# Substitutions in an antibody Fv designed against a nuclear transport factor 2 family protein

A glutamate projected from a helix of the target, a nuclear transport factor 2 family protein from Paenibacillus, and placed a negative charge in the site facing the binder, an antibody Fv.

Target sequence: MADGIAGKEDFVITCEEDCGNAPKKELLKRLHIALAGMDTQFMNENFTDGIQMSYVGERIVHGKDQVIESLCQVKYGKTAELHIHHLITHGSTGAADGILVFDDRKRLAFCNVYRFSSTLNAAKIKEITSYFIPLSE

Starting Fv: VH: EVQLVESGGGLVQPGGSLRLSCAASGFTKKAHLDHWVRQAPGKGLEWVARILDGAKITRYADSVKGRFTISADTSKNTAYLQMNSLRAEDTAVYYCAKDNFPKTYNPEGVWGQGTLVTVSS VL: DIQMTQSPSSLSASVGDRVTITCRASQDVSPVLDDLLAWYQQKPGKAPKLLIYWADNLQSGVPSRFSGSGSGTDFTLTISSLQPEDFATYYCQQTFSPPYTFGQGTKVEIK

The predicted pose of the binder on its target:
């Protein structure tokens, strides 16, 4: 059995800018697809062991396993649509914002700021700062 | 429909080993949370172990750490609980249970029927 | 570890009564979006059955007389009009942070 590209074909994906035109932008695009589709293997491969995630206004989670586990608890339901509005990288920092739409029609706006372990293409994510805002209607 | 069937329970001496299996049918998603929960005779429910299948992240109750190992075989849609160094206090009915993703409130919070493990001389 | 304390340990009630069971967590079980608290019913010799997930969401197939409420550390299961088939033991469980602990259970007996 081939390991299919989980998540990519299960929901609609849009990116309003040319968000694949740099290696770290492509990594962040793939990361958001993995987050939307619960591809925890991708997360495990691309996070540093000591990764820290800040859920702004809520809590800070330390460690790769704990961060992956906490991300499994964020979604309202099965993802129906992922819309990436902006995707920006500079040096060892990146950011993306957009909207998740779930199969129960709930929507979640996000803004995620990332720090990479280095400026190199093979760098892993060592820090995430996330702003999640539930949207009415 | 999702169903869970436990197997592998039985009578074993203290210090012995058993391997429990939890076979699932009807699941089409990977990256499930698989749990083992036990209930000693006449007692309440005690969570034992969990594996997050995609990343293979495991967690254990303190009472079983170092003695029990949870694993999953996605090709067989089966979770396992390897129980070593068994003690009398491990005597219980062992249930497996599967959670869906937290956001997919699919009623697949399904439990198996349970399998009895008795640890006694 | 998050300790879960149920109250009462047992109760006796008549058919038609409103029954309330409480569950207190030793720390907050809802730090992000939803309370990760479940309620189960268990009849003798049977596996537990999920009634309520995320504190207040009714599982499919569960009668509407069951409801859940509360947030943070204090949670309540309510049976609005007790029926003969509701004779069982009820457990809460936090599913936020491992170990995913259960309350000690509440036995509901029908007079």
């Amino acid at each position: 059995m081939a390991d299919g590209i989980a998540g990519k074909e299960d929901f609609v994906i849009t990116c309003e800018e040319d968000c694949g035109n740099a290696p770290k932008k492509e990594l962040l695009k793939r990361l958001h697809i993995a987050l939307a589709g619960m591809d925890t293997q991708f997360m495990n491969e691309n996070f540093t062991d000591g990764i820290q995630m800040s859920y702004v206004g809520e809590r800070i989670v330390h460690g790769k396993d704990q961060v992956i586990e906490s991300l499994c608890q964020v979604k309202y339901g099965k993802t129906a649509e992922l819309h990436i509005h902006h995707l920006i990288t500079h040096g060892s920092t990146g950011a993306a914002d957009g909207i998740l739409v779930f199969d129960d029609r709930k929507r979640l706006a996000f803004c995620n700021v990332y720090r990479f372990s280095s400026t190199l293409n093979a760098a892993k994510i060592k820090e995430i700062t996330s702003y999640f805002i539930p949207l009415s209607e | 429909e999702v169903q869970l069937v436990e197997s592998g329970g039985g009578l074993v001496q203290p210090g012995g080993s058993l391997r429990l299996s939890c076979a699932a049918s009807g699941f089409t998603k990977k990256a499930h949370l698989d749990h083992w929960v036990r209930q000693a005779p006449g007692k309440g429910l005690e969570w034992v172990a969990r594996i997050l299948d995609g990343a293979k992240i495991t967690r254990y109750a303190d009472s079983v750490k170092g003695r029990f190992t949870i694993s999953a075989d996605t090709s067989k849609n089966t979770a396992y609980l390897q129980m070593n160094s068994l003690r009398a206090e491990d005597t219980a009915v062992y249930y497996c249970a599967k959670d869906n993703f937290p956001k997919t409130y699919n009623p697949e919070g399904v439990w198996g029927q349970g399998t009895l493990v008795t640890v006694s001389s | 570890d998050i300790q879960m304390t149920q109250s009462p340990s047992s109760l006796s009630a008549s058919v038609g009564d409103r029954v309330t069971i409480t569950c207190r967590a030793s720390q907050d079980v809802s730090p992000v979006l939803d309370d990760l608290l479940a309620w189960y019913q268990q009849k003798p010799g049977k596996a537990p059955k999920l009634l309520i997930y995320w504190a207040d969401n009714l599982q499919s197939g569960v009668p509407s007389r069951f409801s859940g409420s509360g947030s943070g550390t204090d949670f309540t299961l309510t049976i609005s009009s007790l029926q003969p088939e509701d004779f069982a033991t009820y457990y809460c469980q936090q599913t936020f942070s491992p170990p995913y602990t259960f309350g000690q259970g509440t036995k509901v007996e029908i007079k």

Nothing was measured in a laboratory: all structures were predicted, and each outcome was judged from the computed interface. Heavy and light chain residues carry the prefixes H: and L:, and target residues have no prefix. Numbering runs sequentially along each chain and follows no antibody scheme.

In the starting model, that glutamate, Glu69, formed salt bridges with H:Arg50 and H:Arg59 of CDR-H2, while H:Ile57 lay against Asp65, Ile68 and Glu69. Nearby, H:Leu52 and H:Ala55 met Thr40, and CDR-H3 touched Met38 and Cys72. The light chain covered Gln73 and Val74 at the end of the helix, the loop residue Tyr76, and the strand residues Tyr55, Arg59 and Pro134. Each variant was built from the running best, initially this design, and compared with it.

1. H:Arg59Tyr, L:Pro31Ser and L:Trp54Met left the binder's predicted hold on the target far looser. Before the change, H:Arg59 had paired with Glu69, L:Pro31 had rested on target Arg59, and L:Trp54 had lain against Tyr76. The variant could not be placed reliably, so its contacts were unknown. Tyrosine cannot replace the charge in a salt bridge, which suggested one cause, although either light chain substitution could have contributed. The starting design was kept.

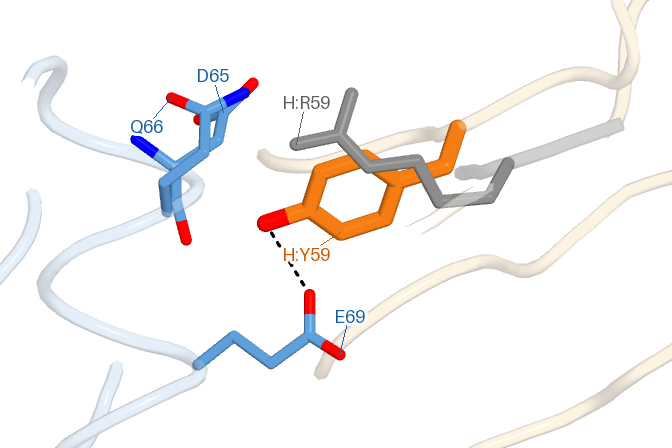
H:Arg59Tyr beside Asp65, Gln66 and Glu69, with the old side chain in gray, the new one in orange and target residues in blue. Dashes in these pictures mark polar contacts in a single prediction; only those that persist from model to model count as bonds in the text.

2. In the variant carrying L:Leu33Tyr, L:Asp34Met and L:Phe96Asn, predicted binding was roughly preserved. L:Tyr33 gave up the leucine's contacts with Val74 and Pro134, stayed on Tyr76 and made a backbone hydrogen bond to Lys75, which L:Met34 also reached. L:Asn96 lost the packing against target Arg59 but retained the backbone hydrogen bond to Gln73. These exchanges, with some added CDR-H3 packing, apparently balanced out, and the substitutions were not carried forward.

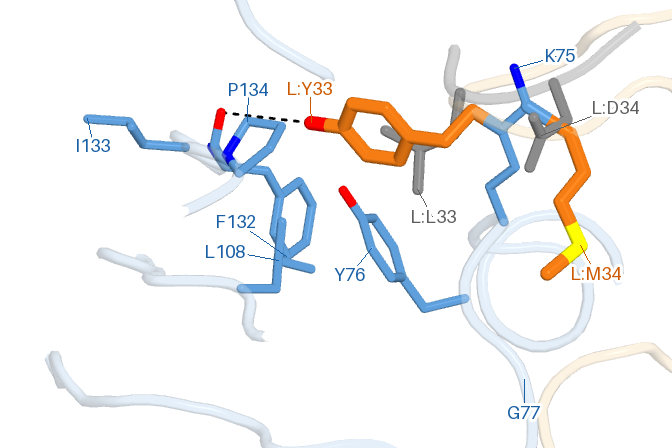
L:Leu33Tyr and L:Asp34Met near Lys75, Tyr76, Phe132 and Pro134.

3. Within the binder, H:Leu52Phe, H:Ala55His and L:Leu33Lys greatly decreased the computed affinity. H:Leu52 had touched Thr40 and Cys72, and the small H:Ala55 had fitted against Thr40, Asn44 and Ile68, so rings at these positions may have crowded the helices. Lysine also brought a charge to where L:Leu33 had met Val74, Tyr76 and Pro134. No dependable model emerged to test either idea, and the variant was dropped.

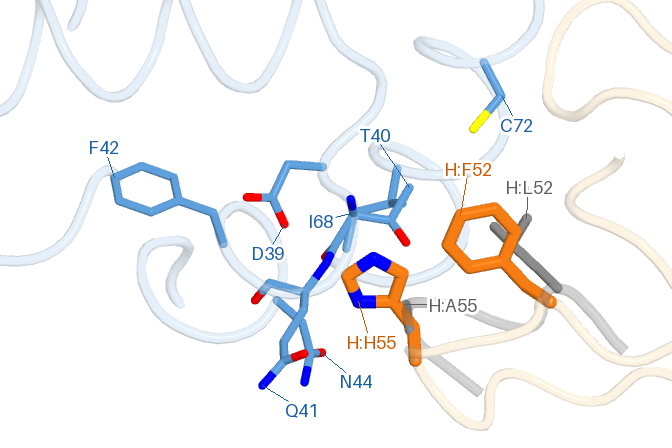
H:Ala55His and H:Leu52Phe near Thr40, Asn44, Ile68 and Cys72, with the variant laid onto the earlier design's pose.

4. H:Arg50Ile, H:Ile57Leu and L:Phe96His made the modelled grip much looser than that of the running best. The position of the Fv became uncertain. Isoleucine could not have maintained the salt bridge from H:Arg50 to Glu69, and leucine, which branches differently from H:Ile57, may have fitted the helix less well. The ring that had covered target Arg59 changed too, so the loss could not be assigned to one position. None of these substitutions was retained.

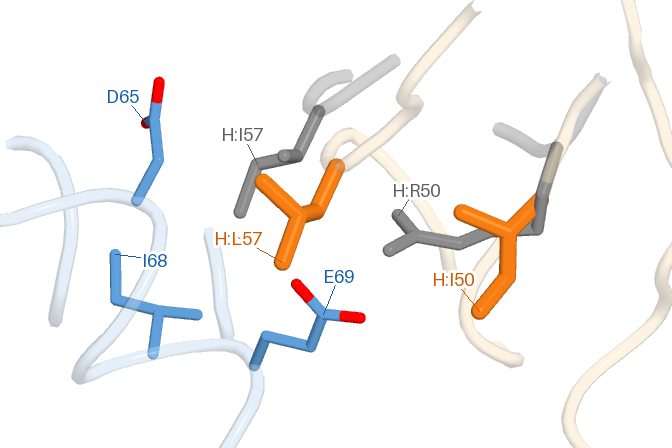
H:Ile57Leu and H:Arg50Ile beside Asp65, Ile68 and Glu69.

5. With H:Ile57Lys, H:Pro102Leu and H:Lys103Phe, predicted binding was sharply diminished. H:Pro102 had leaned on Cys72, whereas H:Lys103 had only grazed Gln73, Tyr76 and Gly77. A lysine near Asp65 and Glu69 might seem attractive, but its flexible chain may have been a poor substitute for the compact packing surface of H:Ile57. The modelled complex was too uncertain to confirm this, and the starting design remained the running best.

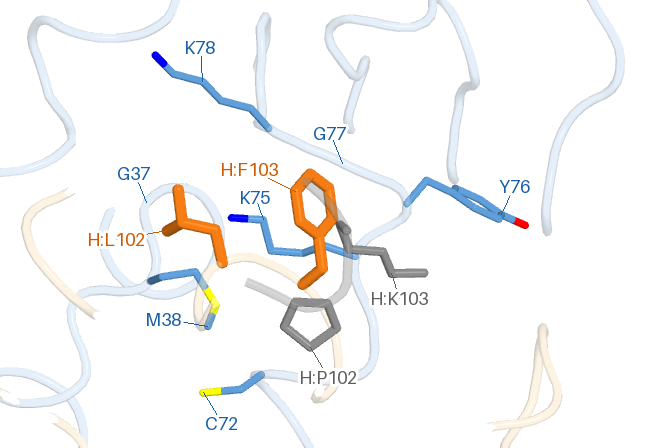
H:Lys103Phe and H:Pro102Leu near Met38, Cys72, Tyr76 and Gly77, with the variant superimposed on the earlier design's pose.

6. Together, H:His32Tyr, L:Pro31Phe and L:Thr95Ser increased the predicted affinity. Where proline had touched only target Arg59, L:Phe31 spread across Tyr55, Arg59, Ser70, Gln73 and Val74, its broad ring spanning strand and helix. H:Tyr32 reached Met38, whereas the histidine had lacked a steady partner, and L:Ser95 made a backbone hydrogen bond to Gln73. These gains seemingly outweighed the loss of packing by L:Val32 on Tyr55 and by L:Leu33 on Val74. This variant became the running best.

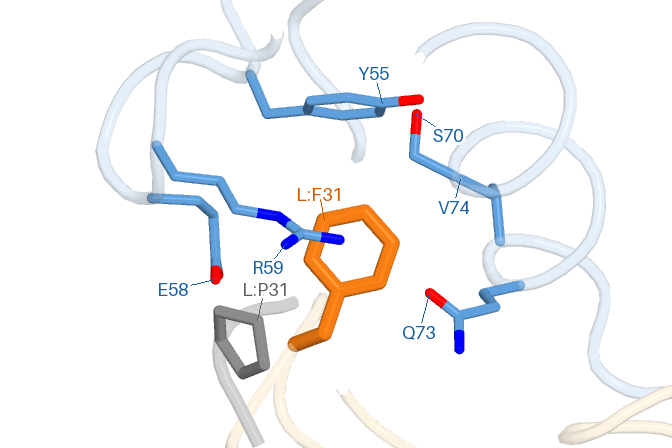
L:Pro31Phe among Tyr55, Arg59, Ser70, Gln73 and Val74.

7. H:Pro102Asp, H:Lys103Asn and L:Leu33Met left the computed hold on the target tighter. L:Leu33 had by then packed only against Pro134, but methionine also reached Tyr76, Phe102 and Leu108, as a long, flexible, nonpolar side chain can on an uneven hydrophobic surface. The substituted heavy chain residues merely brushed the target before and after, yet nearby H:Tyr105 settled onto Met38 and Cys72. Either chain could therefore have supplied the benefit, and all three substitutions were carried forward.

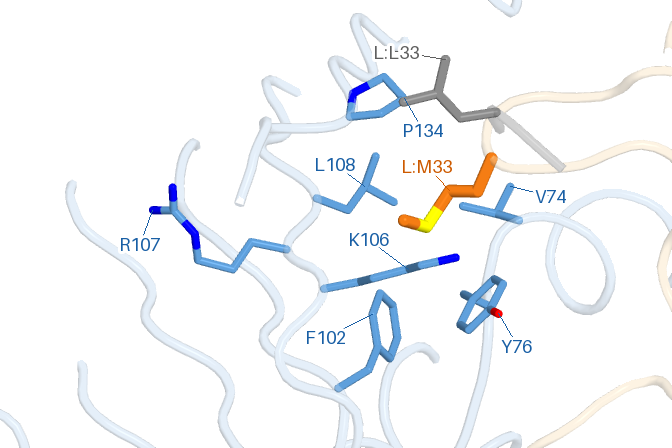
L:Leu33Met near Tyr76, Phe102, Leu108 and Pro134, with the old binder laid onto the new pose.

8. In the variant with H:Arg59Lys, H:Tyr105Lys and L:Phe31Tyr, expected binding was greatly diminished. No trustworthy arrangement of the complex was found. H:Lys59 kept the positive charge but lacked the flat guanidinium group that suits a carboxylate such as Glu69. The other substitutions removed the ring lying on Met38 and Cys72 and added a hydroxyl to the closely surrounded L:Phe31. Any of these might have been costly, and the running best stood.

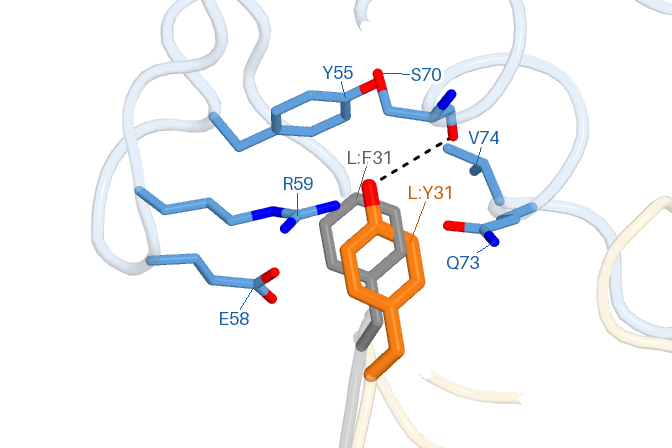
L:Phe31Tyr beside Tyr55, Arg59, Ser70 and Gln73.

9. Introducing H:Leu52Asn, H:Asp102Leu and H:Tyr105Asp steeply decreased the modelled affinity. H:Asn52 added a hydrogen bond to Thr40, and H:Leu102 bonded backbone to backbone with Lys78, which the aspartate had scarcely reached. H:Asp105 traded the tyrosine's packing on Met38 and Cys72 for a salt bridge to Lys78, but came close to the like charge of Asp10. H:Tyr32 also left Met38, and H:Asp53 lost its backbone hydrogen bond to Thr40. The repulsion and lost contacts plausibly outweighed the new bonds, and the variant was set aside.

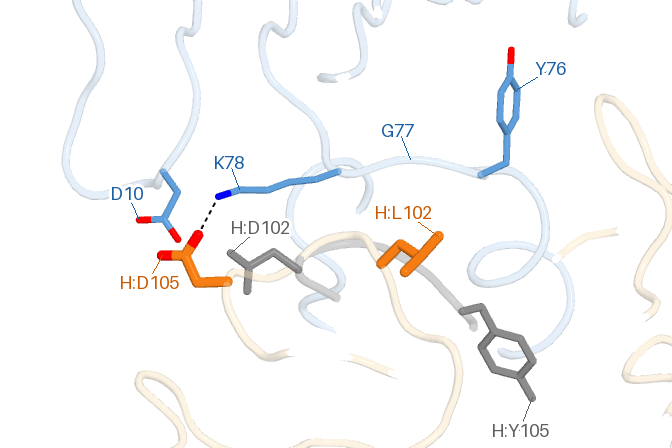
H:Tyr105Asp and H:Asp102Leu near Asp10 and Lys78, with the old binder superimposed on the new pose.

10. H:Tyr32Glu, L:Phe31Tyr and L:Met33Tyr left the predicted hold far looser. H:Glu32 did not keep the contact with Met38. L:Tyr31 formed hydrogen bonds to Tyr55 and the Ser70 backbone but no longer packed against Tyr55 or Val74. L:Tyr33 lay on Phe132 and Pro134 and bonded to the Phe132 backbone, giving up Tyr76, Phe102 and Leu108. In this combination, hydrogen bonds appeared to be poor compensation for nonpolar packing. The running best was unchanged.

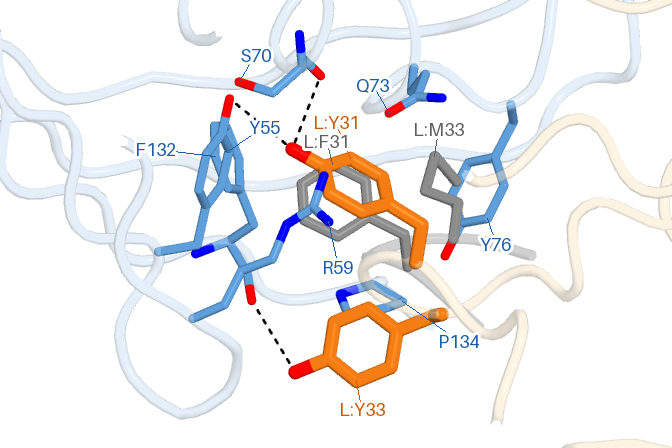
L:Phe31Tyr and L:Met33Tyr with Tyr55, Ser70, Phe132 and Pro134.

11. With H:Ile57Gly, H:Asn103Tyr and L:Asn57Arg, computed binding was much diminished. Glycine removed the side chain that had covered Asp65, Ile68 and Glu69, and may have made CDR-H2 more flexible. Arginine replaced an asparagine that had hydrogen bonded to Tyr76, while tyrosine added bulk where H:Asn103 had skimmed Gly77 and Lys78. The new contacts could not be modelled reliably, and the variant was discarded.

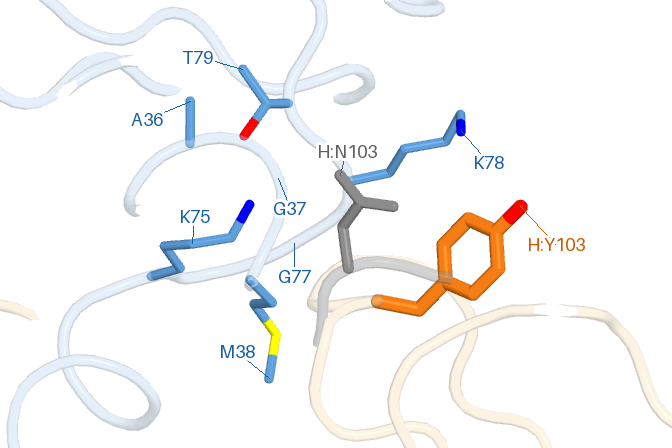
H:Asn103Tyr near Met38, Gly77 and Lys78, with the variant placed on the earlier design's pose.

12. Within the Fv, H:Leu52Met, H:Ile57Thr and L:Trp54Phe greatly decreased the predicted affinity. H:Met52 extended from Thr40 to Glu69 and Cys72, L:Phe54 stayed on Tyr76, and L:Tyr100 gained a hydrogen bond to Glu69. The visible loss was at H:Thr57, which kept Asp65 but no longer reached Ile68 or Glu69. This hinted that the isoleucine's fit mattered, although the contacts hardly explained so large a decline. The substitutions were not kept.

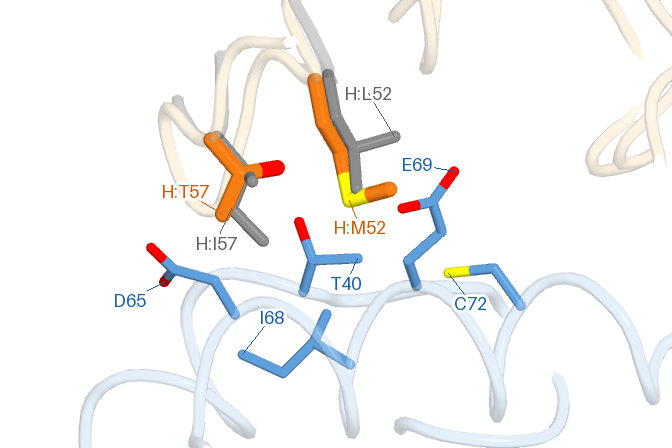
H:Leu52Met and H:Ile57Thr beside Thr40, Asp65, Ile68, Glu69 and Cys72.

13. L:Val32Leu, L:Asp34Ile and L:Leu36Tyr tightened the modelled hold on the target. Like the valine, L:Leu32 touched Val74 and Phe132, but it packed against Glu58 instead of Leu108, and its backbone hydrogen bond moved from Glu58 to Tyr76. L:Ile34 gave the Tyr76 ring a nonpolar neighbour in place of a charged one. L:Tyr36 kept the packing on Gln73 and added a hydrogen bond to its backbone. A better match around the end of the helix probably offset packing lost elsewhere, including that of L:Met33 on Tyr76. The variant became the running best.

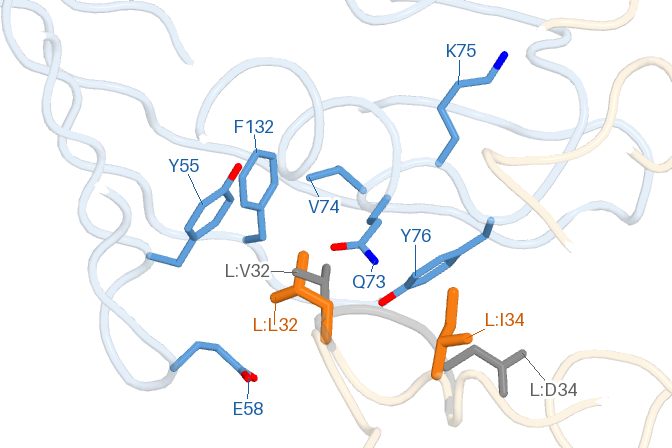
L:Val32Leu and L:Asp34Ile near Glu58, Val74, Tyr76 and Phe132.

14. In the variant bearing H:Ile57Glu, L:Tyr36Leu and L:Ser95Asp, predicted binding was severely diminished. Glutamate in place of H:Ile57 would have faced the acidic Asp65 and Glu69, making repulsion a reasonable inference, though no reliable structure showed it. Restoring L:Leu36 removed the side chain that had bonded to the Gln73 backbone, and L:Asp95 put a charge where serine had lightly touched the same residue. The running best was retained.

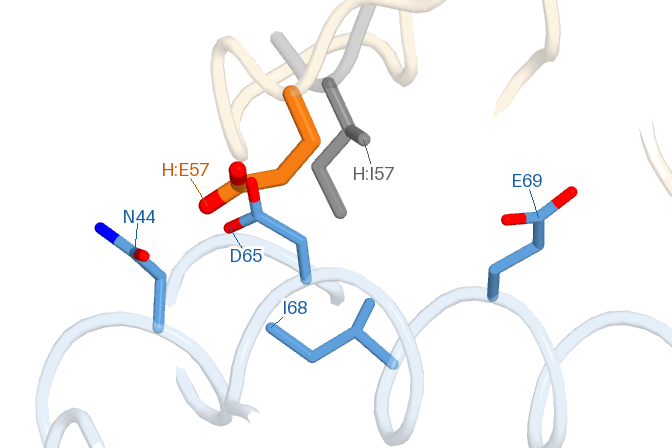
H:Ile57Glu beside Asn44, Asp65, Ile68 and Glu69.

15. The combination of H:Ala55Thr, H:Arg59Lys and L:Phe31Ser sharply decreased the expected affinity. Serine was presumably too small to replace a ring lying across Tyr55, Glu58, Arg59 and Gln73. Threonine added a branch where alanine had fitted against Thr40 and Asn44, and lysine again altered a partner of Glu69. The placement of this variant remained unresolved, and it went no further.

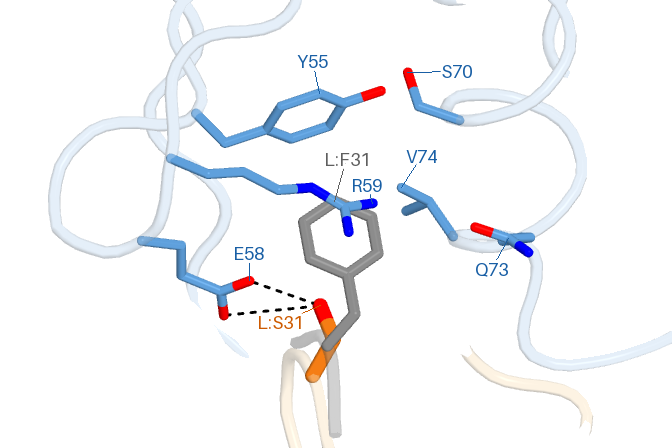
L:Phe31Ser near Tyr55, Glu58, Arg59 and Gln73.

16. H:Leu52Val, H:Arg59Tyr and L:Leu32Ile left the computed grip far looser. Tyrosine removed a charge that had paired with Glu69. The other substitutions looked conservative, but both moved a branch closer to the backbone, which could have disturbed the heavy chain's contact with Thr40 or the light chain's fit against Glu58, Val74 and Phe132. The prediction was too uncertain to show what had moved, and the running best stayed in place.

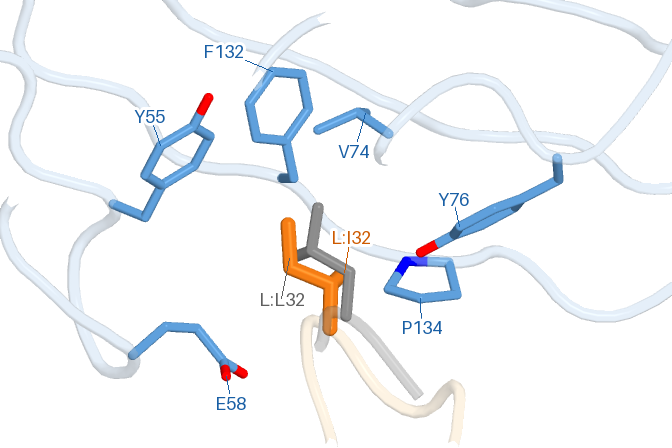
L:Leu32Ile among Glu58, Val74, Tyr76 and Phe132.

17. With H:Arg59Glu, H:Tyr105Pro and L:Phe96Leu, modelled binding was greatly diminished. H:Glu59 placed a negative charge beside Glu69, turning a salt bridge into a likely repulsion, and H:Ile57 lost its contact with that residue. H:Pro105 kept none of the tyrosine's packing on Glu69, Cys72 and Gln73. L:Leu96 retained the backbone bond to Gln73 but left target Arg59. A similar loss had been tolerated in variant 2, so the heavy chain substitutions seemed the likelier causes. The variant was not adopted.

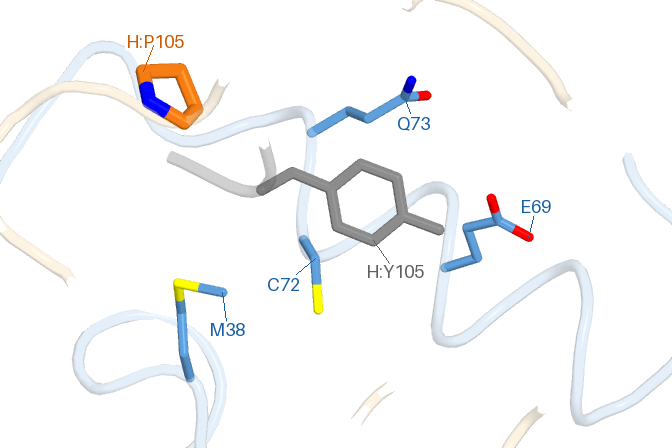
H:Tyr105Pro near Met38, Glu69, Cys72 and Gln73.

The best design overall was variant 13, which had a confidently modelled interface and was predicted to bind far better than the starting Fv. It carried H:His32Tyr, L:Pro31Phe and L:Thr95Ser from variant 6, H:Pro102Asp, H:Lys103Asn and L:Leu33Met from variant 7, and its own L:Val32Leu, L:Asp34Ile and L:Leu36Tyr.

Final Fv: VH: EVQLVESGGGLVQPGGSLRLSCAASGFTKKAYLDHWVRQAPGKGLEWVARILDGAKITRYADSVKGRFTISADTSKNTAYLQMNSLRAEDTAVYYCAKDNFDNTYNPEGVWGQGTLVTVSS VL: DIQMTQSPSSLSASVGDRVTITCRASQDVSFLMIDYLAWYQQKPGKAPKLLIYWADNLQSGVPSRFSGSGSGTDFTLTISSLQPEDFATYYCQQSFSPPYTFGQGTKVEIK

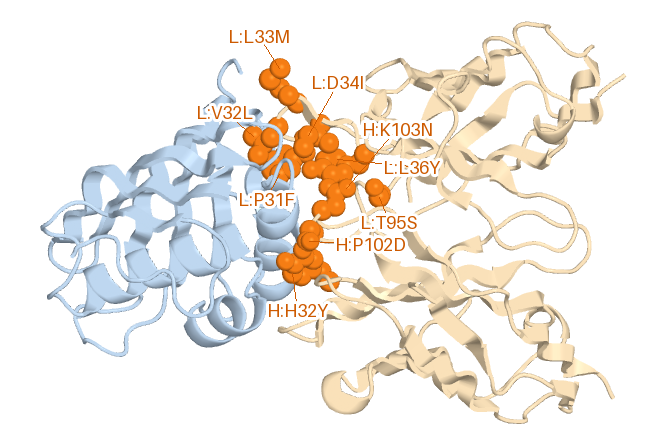
The whole final complex, with the target in pale blue, the binder in pale orange and the side chains that differ from the start as orange spheres.

Because substitutions always came in groups, the preference at any single position remained an inference. On the heavy chain, the predictions favored H:Arg50 and H:Arg59 opposite Glu69, the compact, nonpolar H:Ile57 along the same helix, and H:Leu52 with a small H:Ala55 at Thr40. Aromatic rings completed this side, with H:Tyr32 on Met38 and H:Tyr105 on Glu69, Cys72 and Gln73.

On the light chain, they favored a largely hydrophobic CDR-L1: an aromatic L:Phe31 between strand and helix, aliphatic L:Leu32, L:Met33 and L:Ile34 over Val74, Tyr76, Phe132 and Pro134, and L:Tyr36 bonded to the Gln73 backbone. L:Trp54 added packing on Tyr76, while the backbone bond from L:Phe96 to Gln73 survived some changes of side chain.

The predictions argued against replacing H:Arg59, H:Ile57, H:Leu52 or L:Phe31, even with similar residues, against removing the ring of H:Tyr105, and against placing acidic side chains near Glu69, Asp65 or Asp10. New hydrogen bonds were favored when they came with closer nonpolar packing, and not when they came in its place.